# A nanobody on the helical face of an adenylation protein

The starting design is a nanobody that rests its CDR3 loop and part of its framework against a group of target helices. The target is an amino acid adenylation protein from Gammaproteobacteria, or possibly one domain of it. All structures and binding effects here come from computation, not from experiment.

Target sequence: MKYQFCTTNALTKWLKTDLPRLPAEPGKQVGVNSITSTAEQMSWQLHIIENSYGSWHKTIIATEANSRFTVFIPVDLLMTPDQLTKRLQMEWQYVLAETLQLHSDMPRSDIAFLLSNLSDVSFETEWVKNTDLSVNGHIGDAGLWLTQTLADKRRAELSPELALELAVYLNTQPKRVQKKARFIPAEKLLEYCHTLDGAGQPSTQDEKCTDLLQPGGNVVYLKDFKP

Starting nanobody: QVQLAETGGGLVQPGGARTLSCAASESEYPIIVMGWYRQAPGKPRELVAEIEDDGTTDYGDSLKGRFTISRDNAANTVNLQMNNLAPEDTALYYCNATQKPYGRTIFYWGQGTQVTVSS

Numbering is sequential along each chain and follows no antibody scheme.

In CDR3, R104 forms a salt bridge with target E91, and K100 forms another with target E98. The loop's Y102, I106 and F107 supply nonpolar packing, while its T105 hydrogen-bonds to target Q101. Outside the loop, binder V33 and E50 meet target R108, and framework residues Y37 and R45 lie against target F113.

## The charged contacts and the patch around target Y94

Round 1 makes two replacements, E to M at position 50 and R to A at position 104, and predicted binding is greatly reduced. Binder E50, in CDR2, forms a salt bridge with target R108. Binder R104 pairs with target E91, lies along target Y94, P160 and L164, and hydrogen-bonds to the backbone of that proline.

Neither new residue is charged, and alanine lacks arginine's reach. The variant cannot be placed reliably on the target, plausibly because so many contacts go at once, though the two effects cannot be separated. The starting design remains the current lead.

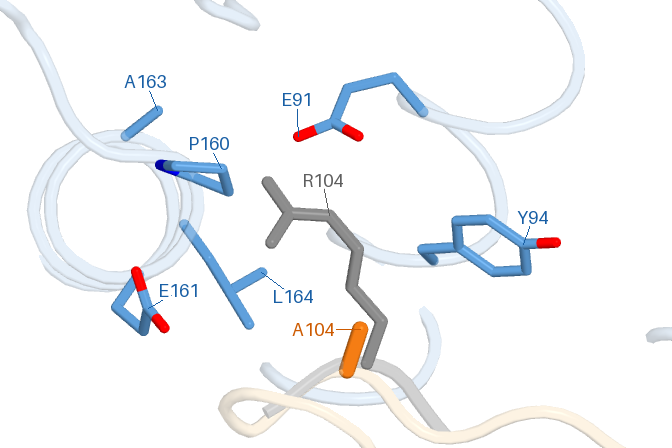
R to A at position 104, laid onto the earlier pose near target E91, Y94, P160 and L164, with the old side chain gray, the new one orange and target residues blue. In every panel, a dashed line is a polar contact in that particular model; the text goes by what most predictions agree on, which may be fewer bonds.

In round 2, I to D at position 106 gives a much lower predicted affinity. This CDR3 isoleucine rests against the ring of target Y94, and with aspartate no dependable binding position emerges. Burying a carboxylate means stripping away its water, so the likely problem is a charge at a spot suited to a hydrocarbon.

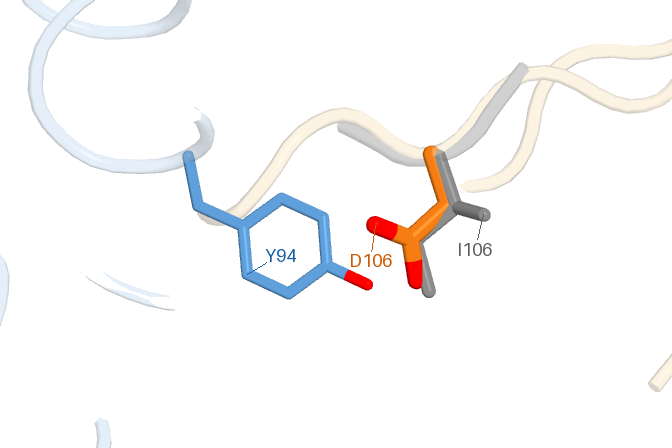
I to D at position 106, overlaid on the earlier pose beside target Y94.

## CDR1 and the CDR3 contact surface

Round 3 tries Y to F at position 29, and the variant is predicted to bind worse. This CDR1 tyrosine has no consistent contact with the target, yet removing its hydroxyl leaves the binder's placement uncertain. The contacts do not explain the result.

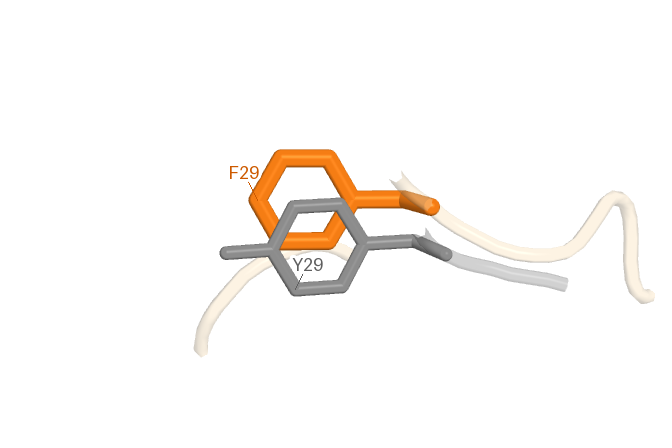
Y to F at position 29, with no target residue near enough to draw.

With F to H at position 107 in round 4, predicted binding is reduced. The CDR3 phenylalanine nestles among target R108, I111, A112 and L115, a largely nonpolar stretch of helix. Histidine keeps a flat ring but is smaller and more polar, which probably suits this surface less well. No convincing complex is found for it.

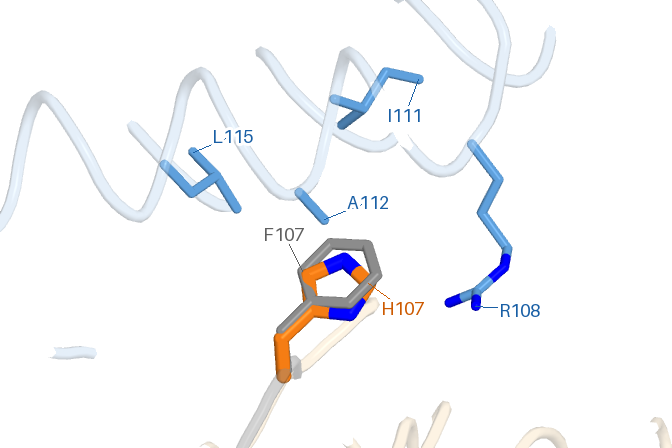
F to H at position 107, overlaid on the earlier pose with target R108, I111, A112 and L115.

Round 5 changes T to R at position 105, and predicted affinity is lower. The CDR3 threonine touches target Q101 and hydrogen-bonds to it. A long, charged arginine may be unable to reproduce that close contact, although the variant's position is too uncertain to tell.

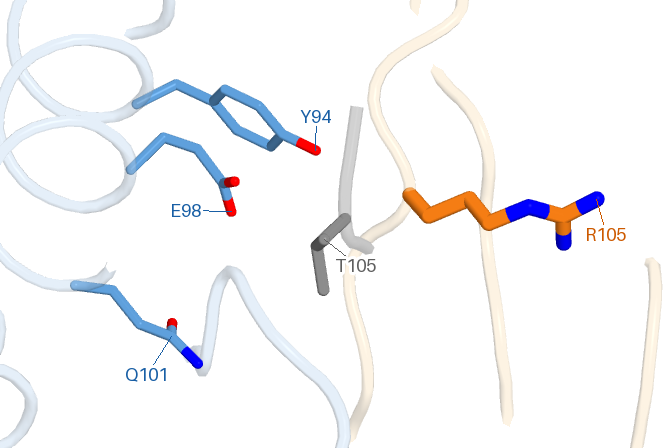
T to R at position 105, shown with target Y94, E98 and Q101.

Round 6 combines Y to A at position 102 with F to I at position 107, and the pair is predicted to bind far worse. In CDR3, Y102 covers target P160 and E161, while F107 fills the patch around target I111. Alanine removes most of the first side chain, and isoleucine swaps the second's flat ring for a branched shape. Lost packing at either site could explain why the binder has no clear seat.

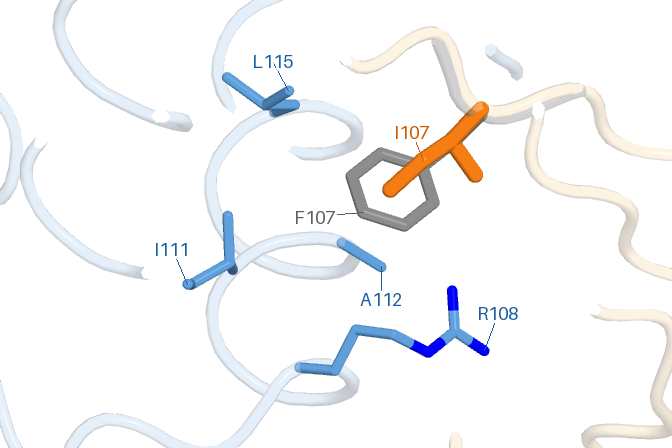
F to I at position 107, superimposed on the earlier pose among target R108, I111, A112 and L115.

The replacements in round 7 are E to Y at position 50 and R to S at position 104. Predicted binding is sharply reduced, and no reliable arrangement is found. As in round 1, neutral residues cannot keep the salt bridges to target R108 and E91. Serine can form hydrogen bonds, but it is probably too short to span the surface that arginine covers.

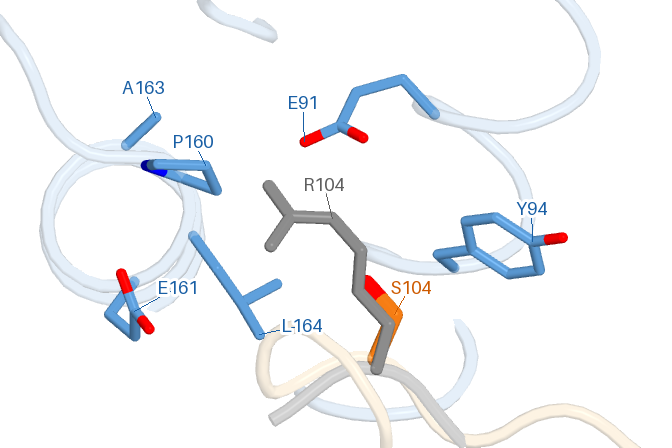
R to S at position 104, superimposed on the earlier pose near target E91, Y94, P160 and L164.

Round 8 pairs E to D at position 50 with F to M at position 107, and predicted affinity is lower. Aspartate keeps the charge that attracts target R108 but is one carbon shorter. Methionine stays hydrophobic but offers the patch around target I111 a flexible chain in place of a ring. The variant's placement is unresolved, and reach or shape may matter at one or both sites. The starting design is still the current lead.

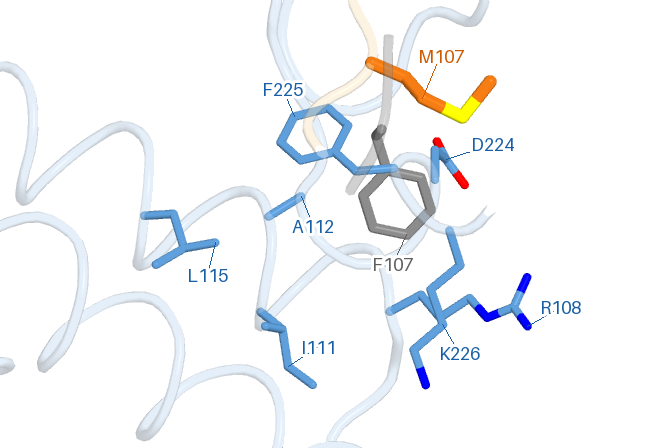
F to M at position 107, with target R108, I111, A112, L115 and the nearby D224 to K226 segment.

## Loop positions in and around the interface

In round 9, D to N at position 58 improves predicted binding. This CDR2 replacement removes a negative charge while keeping nearly the same shape. Neither residue holds a consistent target contact, so direct interactions do not account for the gain. The binder does shift on the target, which suggests an indirect effect. The N58 variant becomes the current lead.

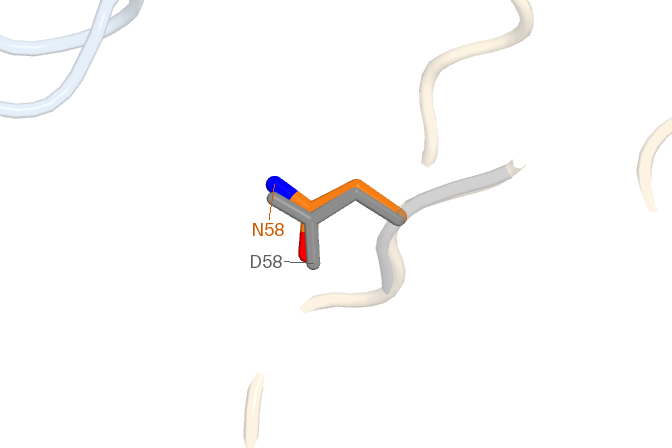
D to N at position 58, with the old binder laid onto the new pose and no target residue close enough to show.

Round 10 introduces Y to H at position 102 and R to Y at position 104, and predicted affinity is far lower. In the current lead, both original residues keep their earlier partners and also touch target L222. Histidine offers target P160 and E161 a smaller ring, and tyrosine cannot form the salt bridge with target E91. Either could contribute to the poorly defined complex, and neither replacement is kept.

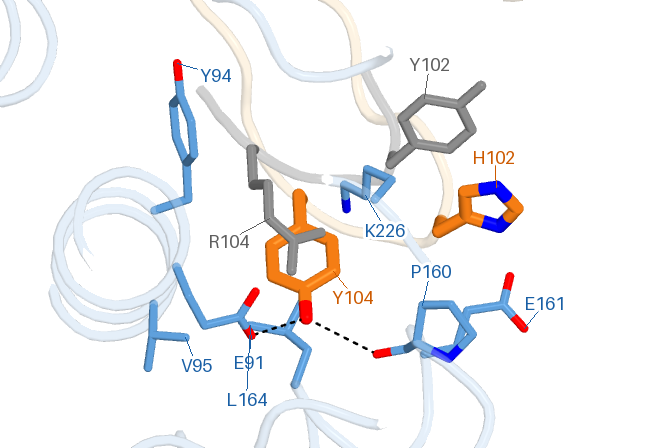
Y to H at position 102 and R to Y at position 104, with target residues including E91, Y94, P160, E161 and L164.

Round 11 changes Q to N at position 99, and the design is predicted to bind far better. This CDR3 side chain keeps its amide and loses one carbon, with no persistent target contact before or after. The binder moves again, and its R104 even stops packing against target P160.

The contacts leave this gain unexplained, though a shorter side chain might favor a loop shape that fits the helices better. N99 joins N58 in the current lead.

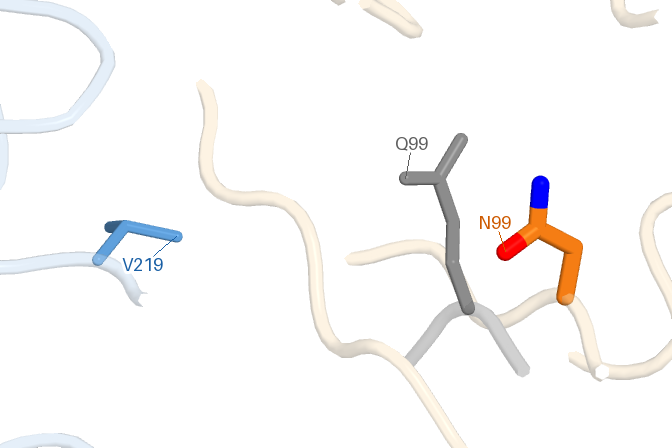
Q to N at position 99, shown with target V219.

Round 12 brings I to V at position 32 and T to S at position 98, and predicted affinity is higher. Each replacement trims one carbon. Position 32, in CDR1, has no regular target partner in either form. At CDR3 position 98, the current lead's threonine hydrogen-bonds to target R108, and serine preserves that bond as the binder shifts.

Less bulk may let the loops settle more comfortably, but neither replacement can be credited alone. Both are carried forward.

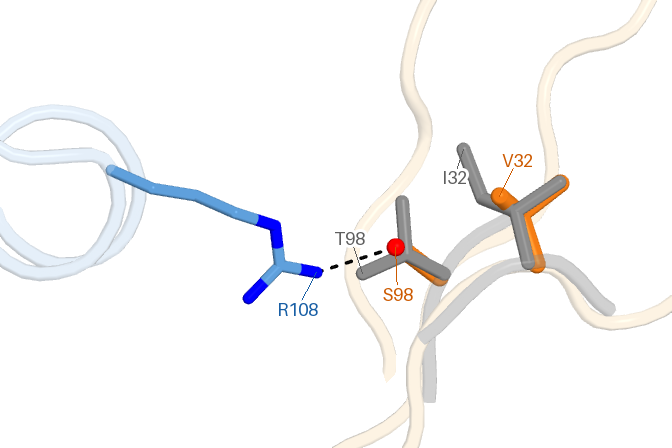
I to V at position 32 and T to S at position 98, shown with target R108.

## The aromatic contacts of CDR3

With F to W at position 107 in round 13, predicted binding is greatly reduced. Phenylalanine still sits among target R108, I111, A112 and L115, whereas the tryptophan variant has no trustworthy placement. Its double ring may be too bulky. Together with the histidine result, this suggests that the site is selective about ring size and polarity.

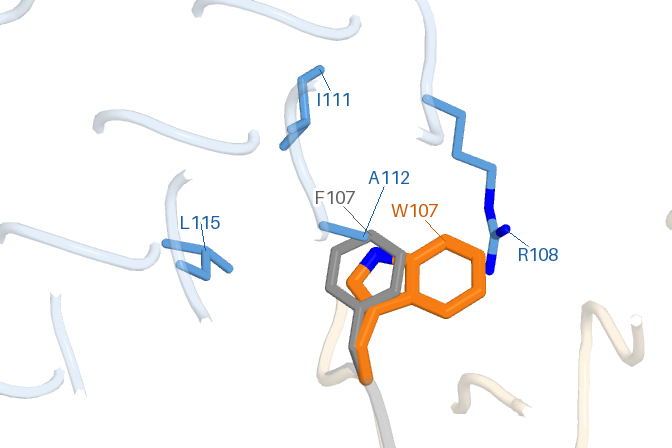
F to W at position 107, laid onto the earlier pose with target R108, I111, A112 and L115.

Round 14 tries Y to G at position 102, and predicted affinity is much lower. Tyrosine lies against target P160 and E161, while glycine only grazes those residues and target L164 in a shifted complex. Losing the ring removes packing surface, and glycine may also loosen the loop. The current lead is retained.

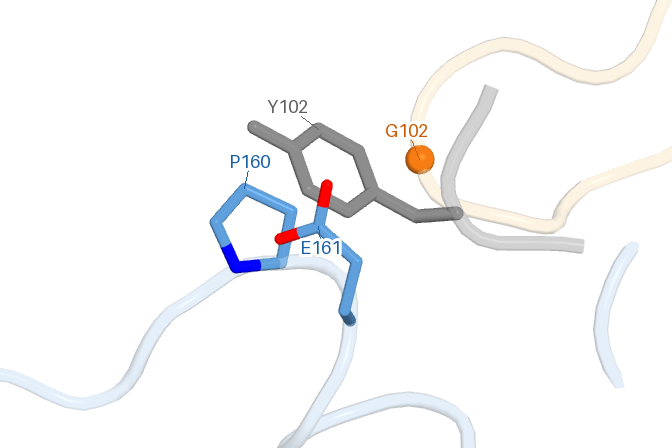
Y to G at position 102, beside target P160 and E161.

## The whole interface

The best design is the one from round 12, which carries V32, N58, S98 and N99. It is predicted to bind far better than the starting nanobody, and its interface is modelled with confidence.

Best design: QVQLAETGGGLVQPGGARTLSCAASESEYPIVVMGWYRQAPGKPRELVAEIEDDGTTNYGDSLKGRFTISRDNAANTVNLQMNNLAPEDTALYYCNASNKPYGRTIFYWGQGTQVTVSS

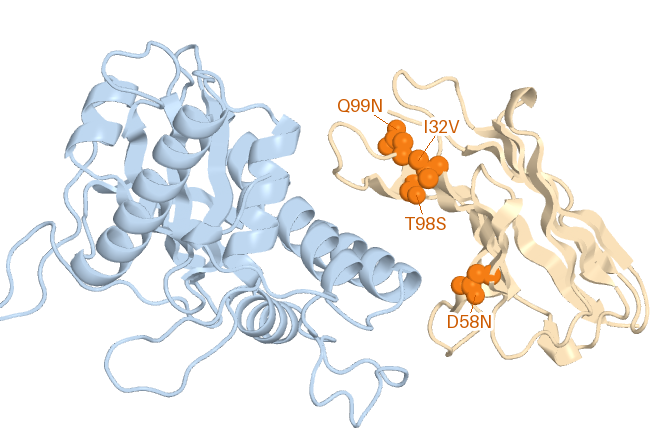
The whole final complex, with the target pale blue, the binder pale orange and the side chains that differ from the start as orange spheres.

The predictions favor a CDR3 with well-fitted nonpolar side chains: phenylalanine at 107 for the patch around target I111 and L115, isoleucine at 106 for target Y94, and tyrosine at 102 for target P160 and E161. Framework residues Y37, R45 and W109 gather around target F113, though none of them is varied here.

The favored design also keeps long, positive side chains at 100 and 104 to pair with target E98 and E91, even though binder R104 sits near the like-charged target R87. Every variant lacking that arginine is predicted to bind far worse, but each also carries a second replacement. Target R108 is met by binder V33, F107 and the hydroxyl of S98, while its initial salt bridge with binder E50 is no longer among the contacts.

The predictions argue against aspartate at binder position 106, arginine at 105, glycine at 102, histidine or tryptophan at 107, and phenylalanine at 29. They favor keeping the main contact residues and making small changes around them: a neutral amide at 58, a shorter amide at 99, and the slimmer pairing of valine at 32 with serine at 98.